Antibody Fv substitutions against FeS assembly protein IscX

The target is the bacterial FeS assembly protein IscX: MKWNDTEDIVCLLEELYPEQDIFALRFTELRDMVIALPGFSDDGGCNEGVLEAIQMCWVSEREEE

The starting Fv, with heavy and light chains each numbered sequentially: VH: QVQLVQSGAEVKKPGASVKVSCKASGYGADKGPPHWVRQAPGQGLEWVGWILLKIGLPFYAQKFRGRVTMTRDTSISTAYMELSRLRSDDTAVYYCARNLNAPNTIAMSIDPWGRGTLVTVSS VL: QAVLTQPPSVSGAPGQRVTISCTGSSSDSDRFLGMHWYQQLPGTAPKLLIYENNKRPSGVPDRFSGSKSGTSASLAITGLQAEDEADYYCQSFDLSEKVLVFGGGTQLTVL

Modelled complex:
Amino acid sequence: MKWNDTEDIVCLLEELYPEQDIFALRFTELRDMVIALPGFSDDGGCNEGVLEAIQMCWVSEREEE
Amino acid sequence: QVQLVQSGAEVKKPGASVKVSCKASGYGADKGPPHWVRQAPGQGLEWVGWILLKIGLPFYAQKFRGRVTMTRDTSISTAYMELSRLRSDDTAVYYCARNLNAPNTIAMSIDPWGRGTLVTVSS
Amino acid sequence: QAVLTQPPSVSGAPGQRVTISCTGSSSDSDRFLGMHWYQQLPGTAPKLLIYENNKRPSGVPDRFSGSKSGTSASLAITGLQAEDEADYYCQSFDLSEKVLVFGGGTQLTVL
């Protein structure tokens, strides 16, 4: 699973952190949370755009519940 | 709060297998992936692995890969850990515990813990 | 795999302050995600005492506190009481190996 697997990343984040206030996270914190995910392996750098996409997708996923 | 009830103590011979269960109940029972942690008599805590509840994907500490299998049955809110090819140094209390589910957490800590299941391996 | 090192034992008298250290073996301080502490009373399961370096779960007295600097962390207990006699474990997540790591544990004796 790599940085551009946004929906897979978000699915795991919601399972691990269902009570996390998504907008309270600093991007450095979100980055570390993604790196910690099971099956995540990407030597490429992340950037603010990738993290913004993950954050927005995570908000959207939580609203669908 | 989540309540965790583990299966009873087991006595096994070397070479056998054991399967420990951990049933969750109460508010939040479907949240926070289960971890398995063991503690040999007089020794420290040793992480065995964990399993994601939603997708059923397990992850094991390197020491146990090839001998441990973690599964779950979401219909009865129960997680399982099976350890095969038992040896005497597998004698330990095996705890199930849940990944902490609290606001403003970004790291993997464990709460609550089950009472533990003693597995004794002797000839 | 990274190792968390704790002193095997510490002691203190009632009312005193004690600290328990936890030091990561990796020179890369950003390989550990958070530091957590557990109290294990004799014959019982561990209980979460401090999570994410310095946060207390509901029901944990404020005389327990934690801190972290780099790869080193500390649990402080003030106003030491006889009931604090227990084993204490630090725990982190190794971002490189993607595993939970426990320290070896520290036996606290109240004299």
């Amino acid at each position: 699973m790599k940085w551009n697997d946004t929906e897979d990343i978000v699915c795991l984040l919601e399972e691990l952190y269902p009570e996390q206030d998504i907008f309270a996270l600093r991007f450095t914190e979100l980055r570390d949370m993604v790196i910690a995910l099971p099956g995540f392996s990407d030597d490429g750098g992340c950037n603010e755009g990738v993290l913004e996409a993950i954050q927005m997708c995570w908000v959207s996923e939580r609203e669908e519940e | 709060q989540v309540q965790l009830v583990q299966s009873g103590a087991e006595v096994k011979k070397p070479g056998a297998s054991v399967k420990v269960s951990c049933k969750a109940s109460g508010y939040g029972a479907d949240k926070g992936p289960p971890h398995w942690v063991r503690q040999a008599p007089g020794q420290g805590l040793e992480w065995v692995g964990w399993i994601l509840l939603k997708i059923g994907l397990p992850f094991y500490a390197q020491k146990f890969r090839g001998r441990v299998t973690m599964t779950r049955d979401t219909s009865i809110s129960t997680a399982y850990m099976e350890l095969s090819r038992l040896r005497s140094d597998d004698t330990a209390v095996y705890y199930c515990a849940r990944n902490l589910n609290a606001p403003n957490t970004i790291a993997m800590s464990i709460d609550p813990w089950g009472r533990g299941t003693l597995v004794t391996v002797s000839s | 795999q990274a190792v968390l090192t704790q002193p095997p034992s510490v002691s203190g008298a009632p009312g005193q302050r004690v600290t328990i250290s936890c030091t990561g073996s990796s020179s890369d301080s950003d390989r550990f995600l958070g530091m957590h502490w557990y109290q294990q009373l004799p014959g019982t399961a561990p209980k979460l005492l401090i999570y994410e370096n310095n946060k207390r779960p509901s029901g944990v007295p404020d005389r327990f506190s934690g801190s972290k600097s780099g790869t080193s962390a500390s649990l402080a207990i003030t106003g030491l009481q006889a009931e604090d006699e227990a084993d204490y474990y630090c725990q982190s997540f190794d971002l490189s190996e993607k595993v939970l790591v426990f320290g070896g544990g520290t036996q606290l004796t109240v004299l």

All structures and changes in binding here are predictions, not measurements.

1. Heavy L52F, in CDR-H2, is predicted to strengthen binding greatly. Leucine rests against target E15 alone, whereas phenylalanine reaches L12, E15, L16 and P38, so the larger ring probably fills a mostly nonpolar patch. Heavy G32 also gains a backbone hydrogen bond with target E15, and heavy K54 a salt bridge with target E61. This design becomes the running best.

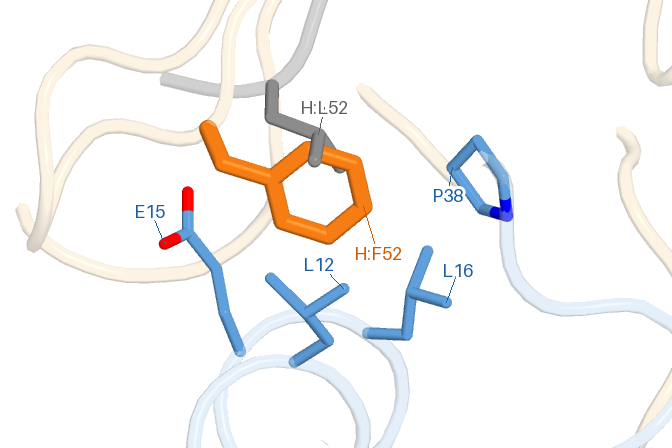
Heavy L52F, with the old side chain gray, the new one orange, and target L12, E15, L16 and P38 blue. In every panel, a dashed line is a polar contact in that particular model; the text goes by what most predictions agree on, which may be fewer bonds.

2. Modelling heavy F52N suggests much poorer binding. The small, polar asparagine cannot be placed reliably, so its contacts are uncertain. It is presumably a poor replacement for a ring lying against target L12, L16 and P38, and phenylalanine stays.

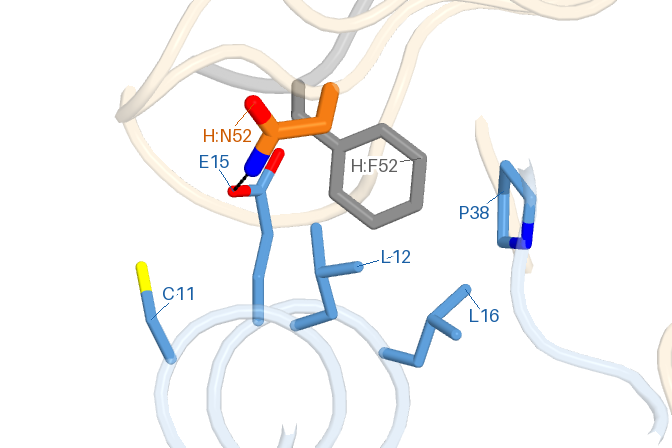
Heavy F52N with target C11, L12, E15, L16 and P38.

3. The light K98I variant, set against the running best, is predicted to be an equivalent binder. In CDR-L3, lysine hydrogen-bonds to the backbone of target I35, L37 and F40, while isoleucine leans on A36 instead. Nonpolar contact may offset the lost bonds, though contacts also shift in CDR-H3. Lysine is kept.

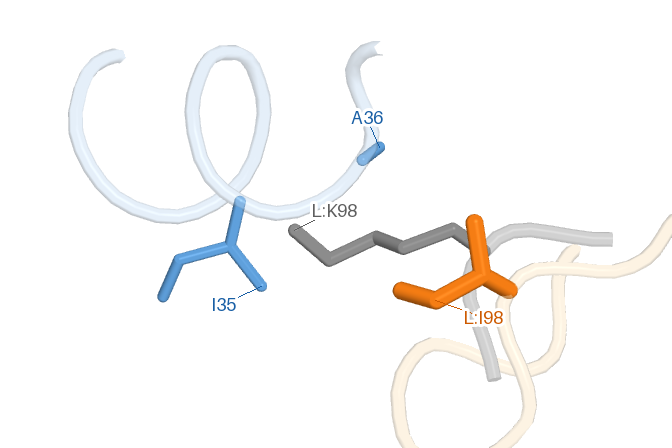
Light K98I with target I35 and A36, the old binder overlaid on the new pose.

4. Computed binding by the heavy Y27F variant resembles that of the running best. This CDR-H1 tyrosine only grazes target E19, and phenylalanine makes no lasting contact, so the hydroxyl seems to contribute little. The substitution is not carried forward.

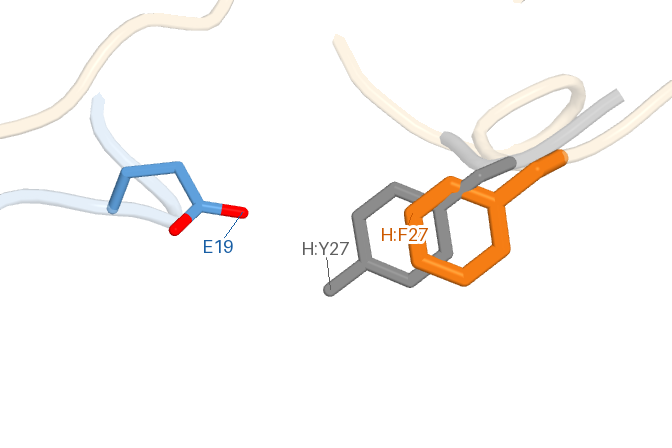
Heavy Y27F with target E19.

5. In this model, heavy L53F leaves the Fv no better or worse at binding. Either residue at this CDR-H2 position makes a backbone hydrogen bond to target E15, an interaction that need not depend on the side chain. Leucine stays.

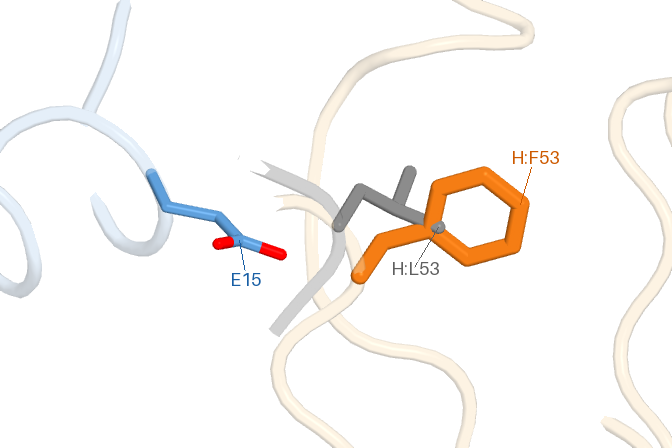
Heavy L53F with target E15.

6. The predicted effect of heavy I55L is to strengthen binding greatly. In CDR-H2, isoleucine touches target L12, whereas leucine meets the helical residues D8 and C11. The two are the same size, so moving the branch outward may improve the fit. Elsewhere, heavy F59 gains contact with target G39, and light K98 replaces heavy M108 and light F93 against target A36. This design becomes the running best.

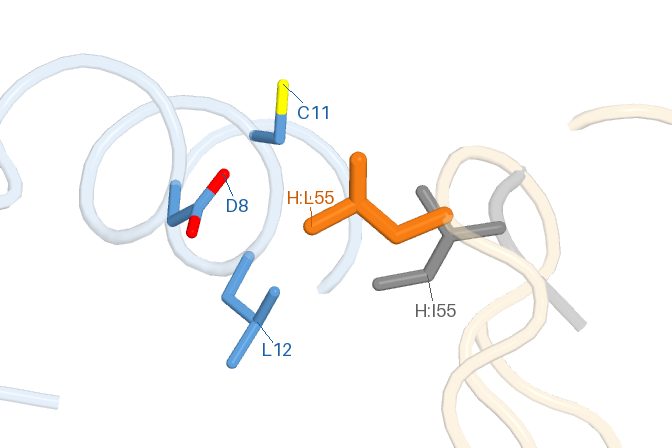
Heavy I55L with target D8, C11 and L12.

7. Modelling heavy I106L suggests essentially unchanged binding. This CDR-H3 position trades a glancing touch on target Y17 for contact with M33. Leucine suits a methionine neighbour chemically, but the exchange brings no evident advantage, and isoleucine is retained.

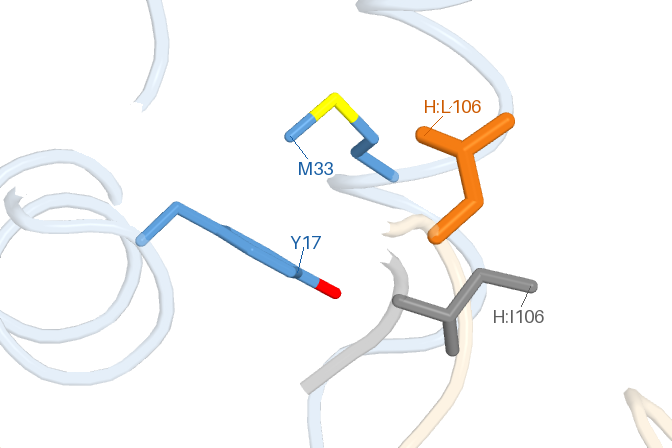
Heavy I106L with target Y17 and M33.

8. The heavy F59N variant is expected to be a far weaker binder than the running best. The CDR-H2 phenylalanine covers target P38 and G39, while asparagine reaches only P38. A broad ring probably suits this stretch of loop better than a small amide. Light K98 also loses contact with target P38, and heavy K31 its salt bridge with target E65. Phenylalanine stays.

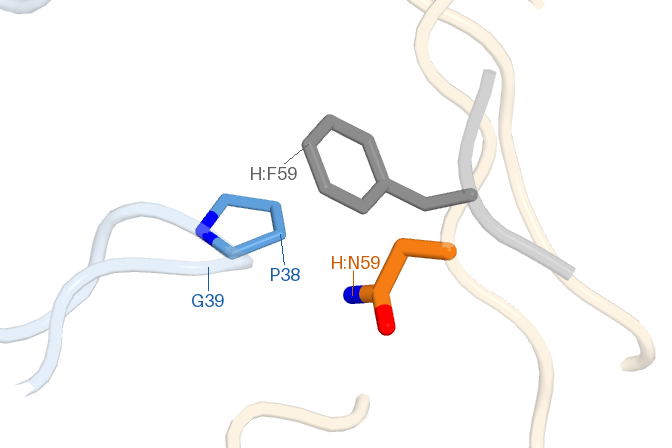
Heavy F59N with target P38 and G39.

9. Predicted binding by the heavy L53V variant is close to that of the running best. Valine keeps the backbone hydrogen bond to target E15 but gives up leucine's packing against it. The salt bridge from heavy K31 to target E65 disappears too, suggesting that neither lost contact is essential. Leucine is kept.

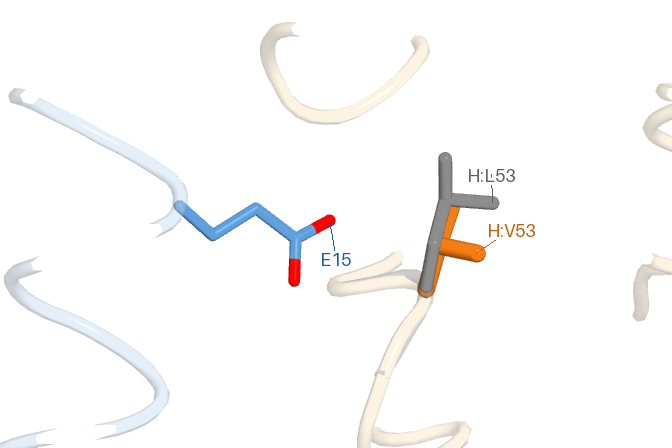
Heavy L53V with target E15.

10. In this model, light K98Q leaves the Fv worse at binding. Glutamine preserves the hydrogen bonds to the target backbone and adds one to G39, but loses lysine's packing against A36 and P38. Heavy L55 and F59 also lose contact with target D8 and G39, respectively. Since isoleucine is tolerated here in an earlier design, nonpolar contact may matter more than charge or extra hydrogen bonds. Lysine stays.

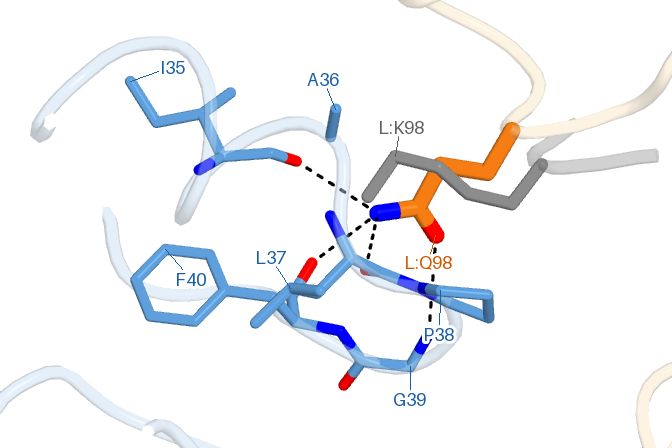
Light K98Q with target I35, A36, L37, P38, G39 and F40.

11. Heavy P33A is predicted to weaken binding greatly. The CDR-H1 proline sits against target E15 and L16, which alanine scarcely reaches. Proline also restricts the backbone, so the cost may reflect both lost packing and a looser loop. Several other contacts rearrange, and the substitution is dropped.

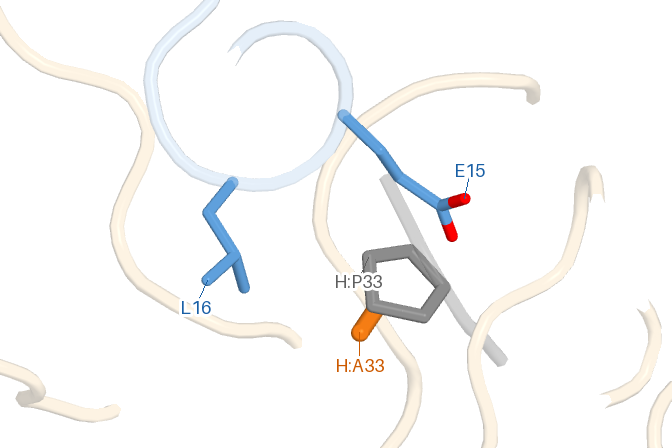
Heavy P33A with target E15 and L16.

12. Calculations on heavy A102Y suggest unchanged binding. Alanine in CDR-H3 only brushes target E19, and the much larger tyrosine does no more, so the added bulk seems to go unused. Alanine is retained.

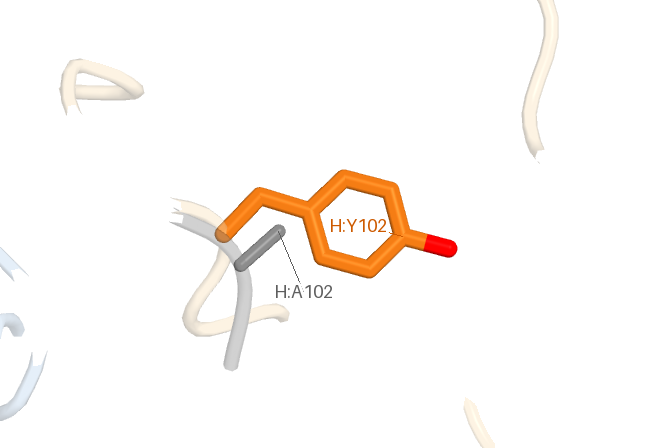
Heavy A102Y, with no target residue near enough to be drawn.

13. The heavy A102V variant is predicted to bind about as well as the running best. Valine has no persistent target contact in place of alanine's faint one with E19, consistent with a position at the margin of the interface. Alanine again stays.

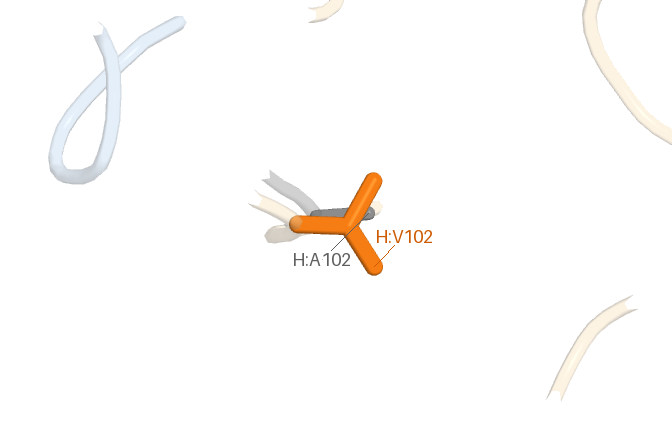
Heavy A102V, with no target residue close enough to show.

14. Computed binding by the heavy F52L variant trails far behind that of the running best. The restored leucine touches target L12 and E15 but misses L16 and P38. The hydrogen bond from heavy G32 to target E15 and the salt bridge from heavy K54 to target E61 vanish as well. This mirrors the first design and suggests that the ring helps seat both loops. Phenylalanine is kept.

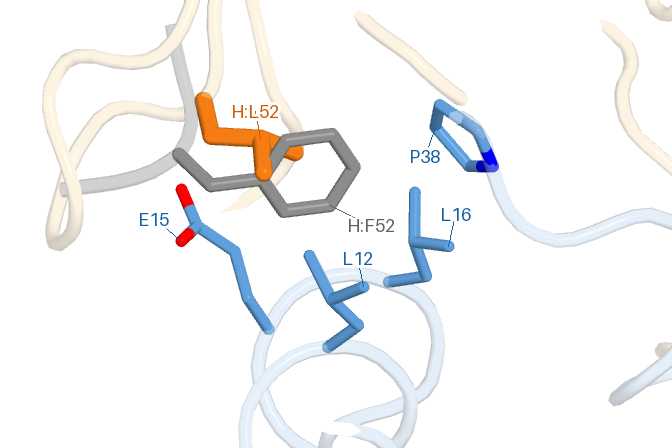
Heavy F52L with target L12, E15, L16 and P38.

15. In this model, heavy L57F makes the Fv a poorer binder. The CDR-H2 leucine has no stable target contact, and phenylalanine only skims target D8 and L12. These contacts do not explain the loss. Leucine stays.

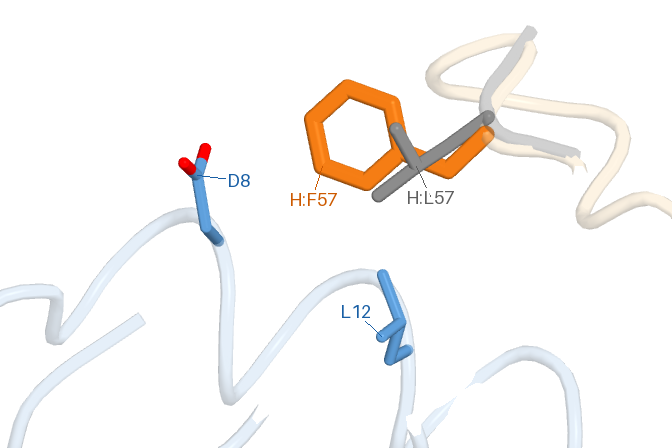
Heavy L57F with target D8 and L12.

16. The predicted effect of heavy N101V is to strengthen binding. In CDR-H3, asparagine lies against target P18, while valine contacts both P18 and E19. A compact, branched side chain may fit better against the proline ring and the adjoining loop. This design becomes the running best.

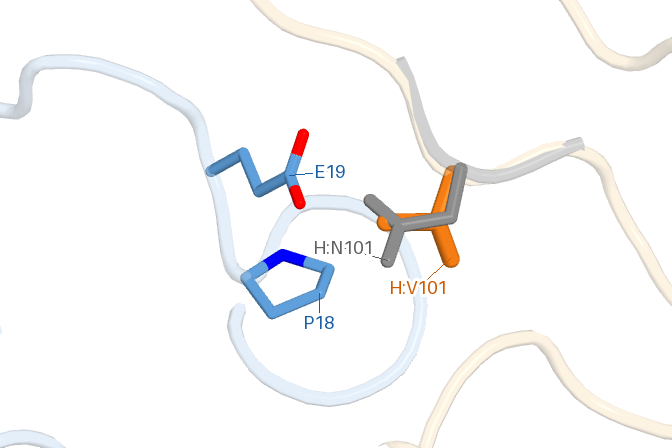
Heavy N101V with target P18 and E19.

17. Modelling heavy V101T suggests unchanged binding. Threonine keeps the contact with target P18, and heavy P103 takes over the one with target E19. Threonine shares valine's beta-branched shape but carries a hydroxyl, so shape may count for more here than strict hydrophobicity. Valine is retained.

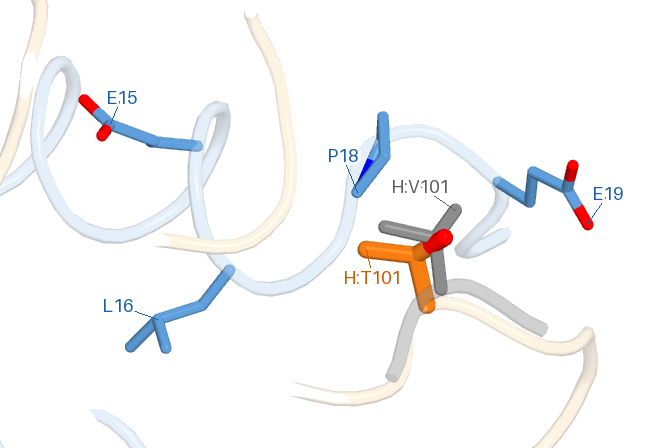
Heavy V101T with target E15, L16, P18 and E19.

18. The heavy F52E variant, set against the running best, is predicted to be a far weaker binder. Glutamate still touches target L12, but loses L16 and P38 and brings a negative charge close to E15. Repulsion probably adds to the cost of removing the ring. Heavy K31 also loses its contacts with target P18 and E65, and the substitution is dropped.

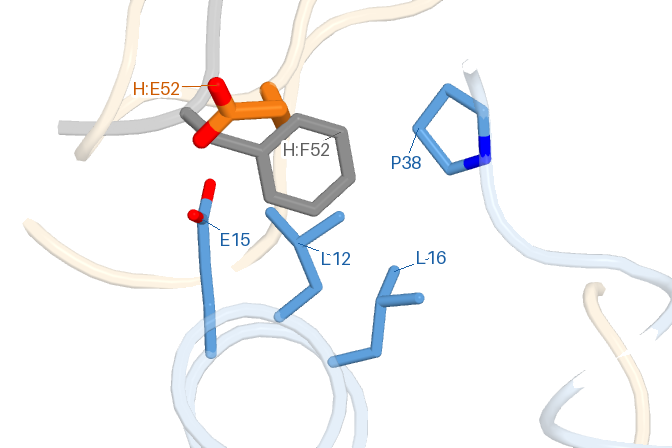
Heavy F52E with target L12, E15, L16 and P38.

The best design overall is design 16, which carries heavy L52F, I55L and N101V and is predicted to bind far better than the start, with a confidently modelled interface.

Its sequence is: VH: QVQLVQSGAEVKKPGASVKVSCKASGYGADKGPPHWVRQAPGQGLEWVGWIFLKLGLPFYAQKFRGRVTMTRDTSISTAYMELSRLRSDDTAVYYCARNLVAPNTIAMSIDPWGRGTLVTVSS VL: QAVLTQPPSVSGAPGQRVTISCTGSSSDSDRFLGMHWYQQLPGTAPKLLIYENNKRPSGVPDRFSGSKSGTSASLAITGLQAEDEADYYCQSFDLSEKVLVFGGGTQLTVL

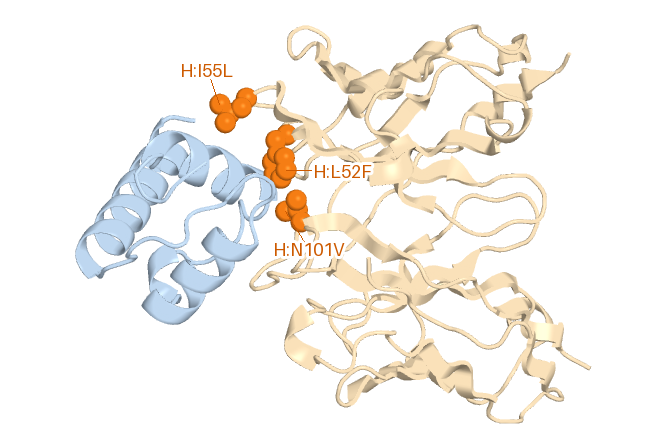
The final complex, with the target pale blue, the Fv pale orange and the side chains that differ from the start as orange spheres.

The predictions favor a binder that fits nonpolar side chains against the target's helix from D8 to L16 and its loops around P18 and P38. Heavy position 52 does best with phenylalanine, which spans target L12, E15, L16 and P38. Around it, the preferred heavy residues are leucine at 55 against the helix, proline at 33 against target E15 and L16, phenylalanine at 59 over target P38 and G39, and a beta-branched valine or threonine at 101 beside target P18. Light position 98 accepts lysine or, in the design tested, isoleucine, both of which can offer nonpolar contact to target A36.

The predictions argue against smaller, polar or acidic replacements at heavy 52, asparagine at heavy 59, alanine at heavy 33, phenylalanine at heavy 57 and glutamine at light 98. Heavy positions 27, 53, 102 and 106 tolerate the substitutions tried but show no predicted gain from them.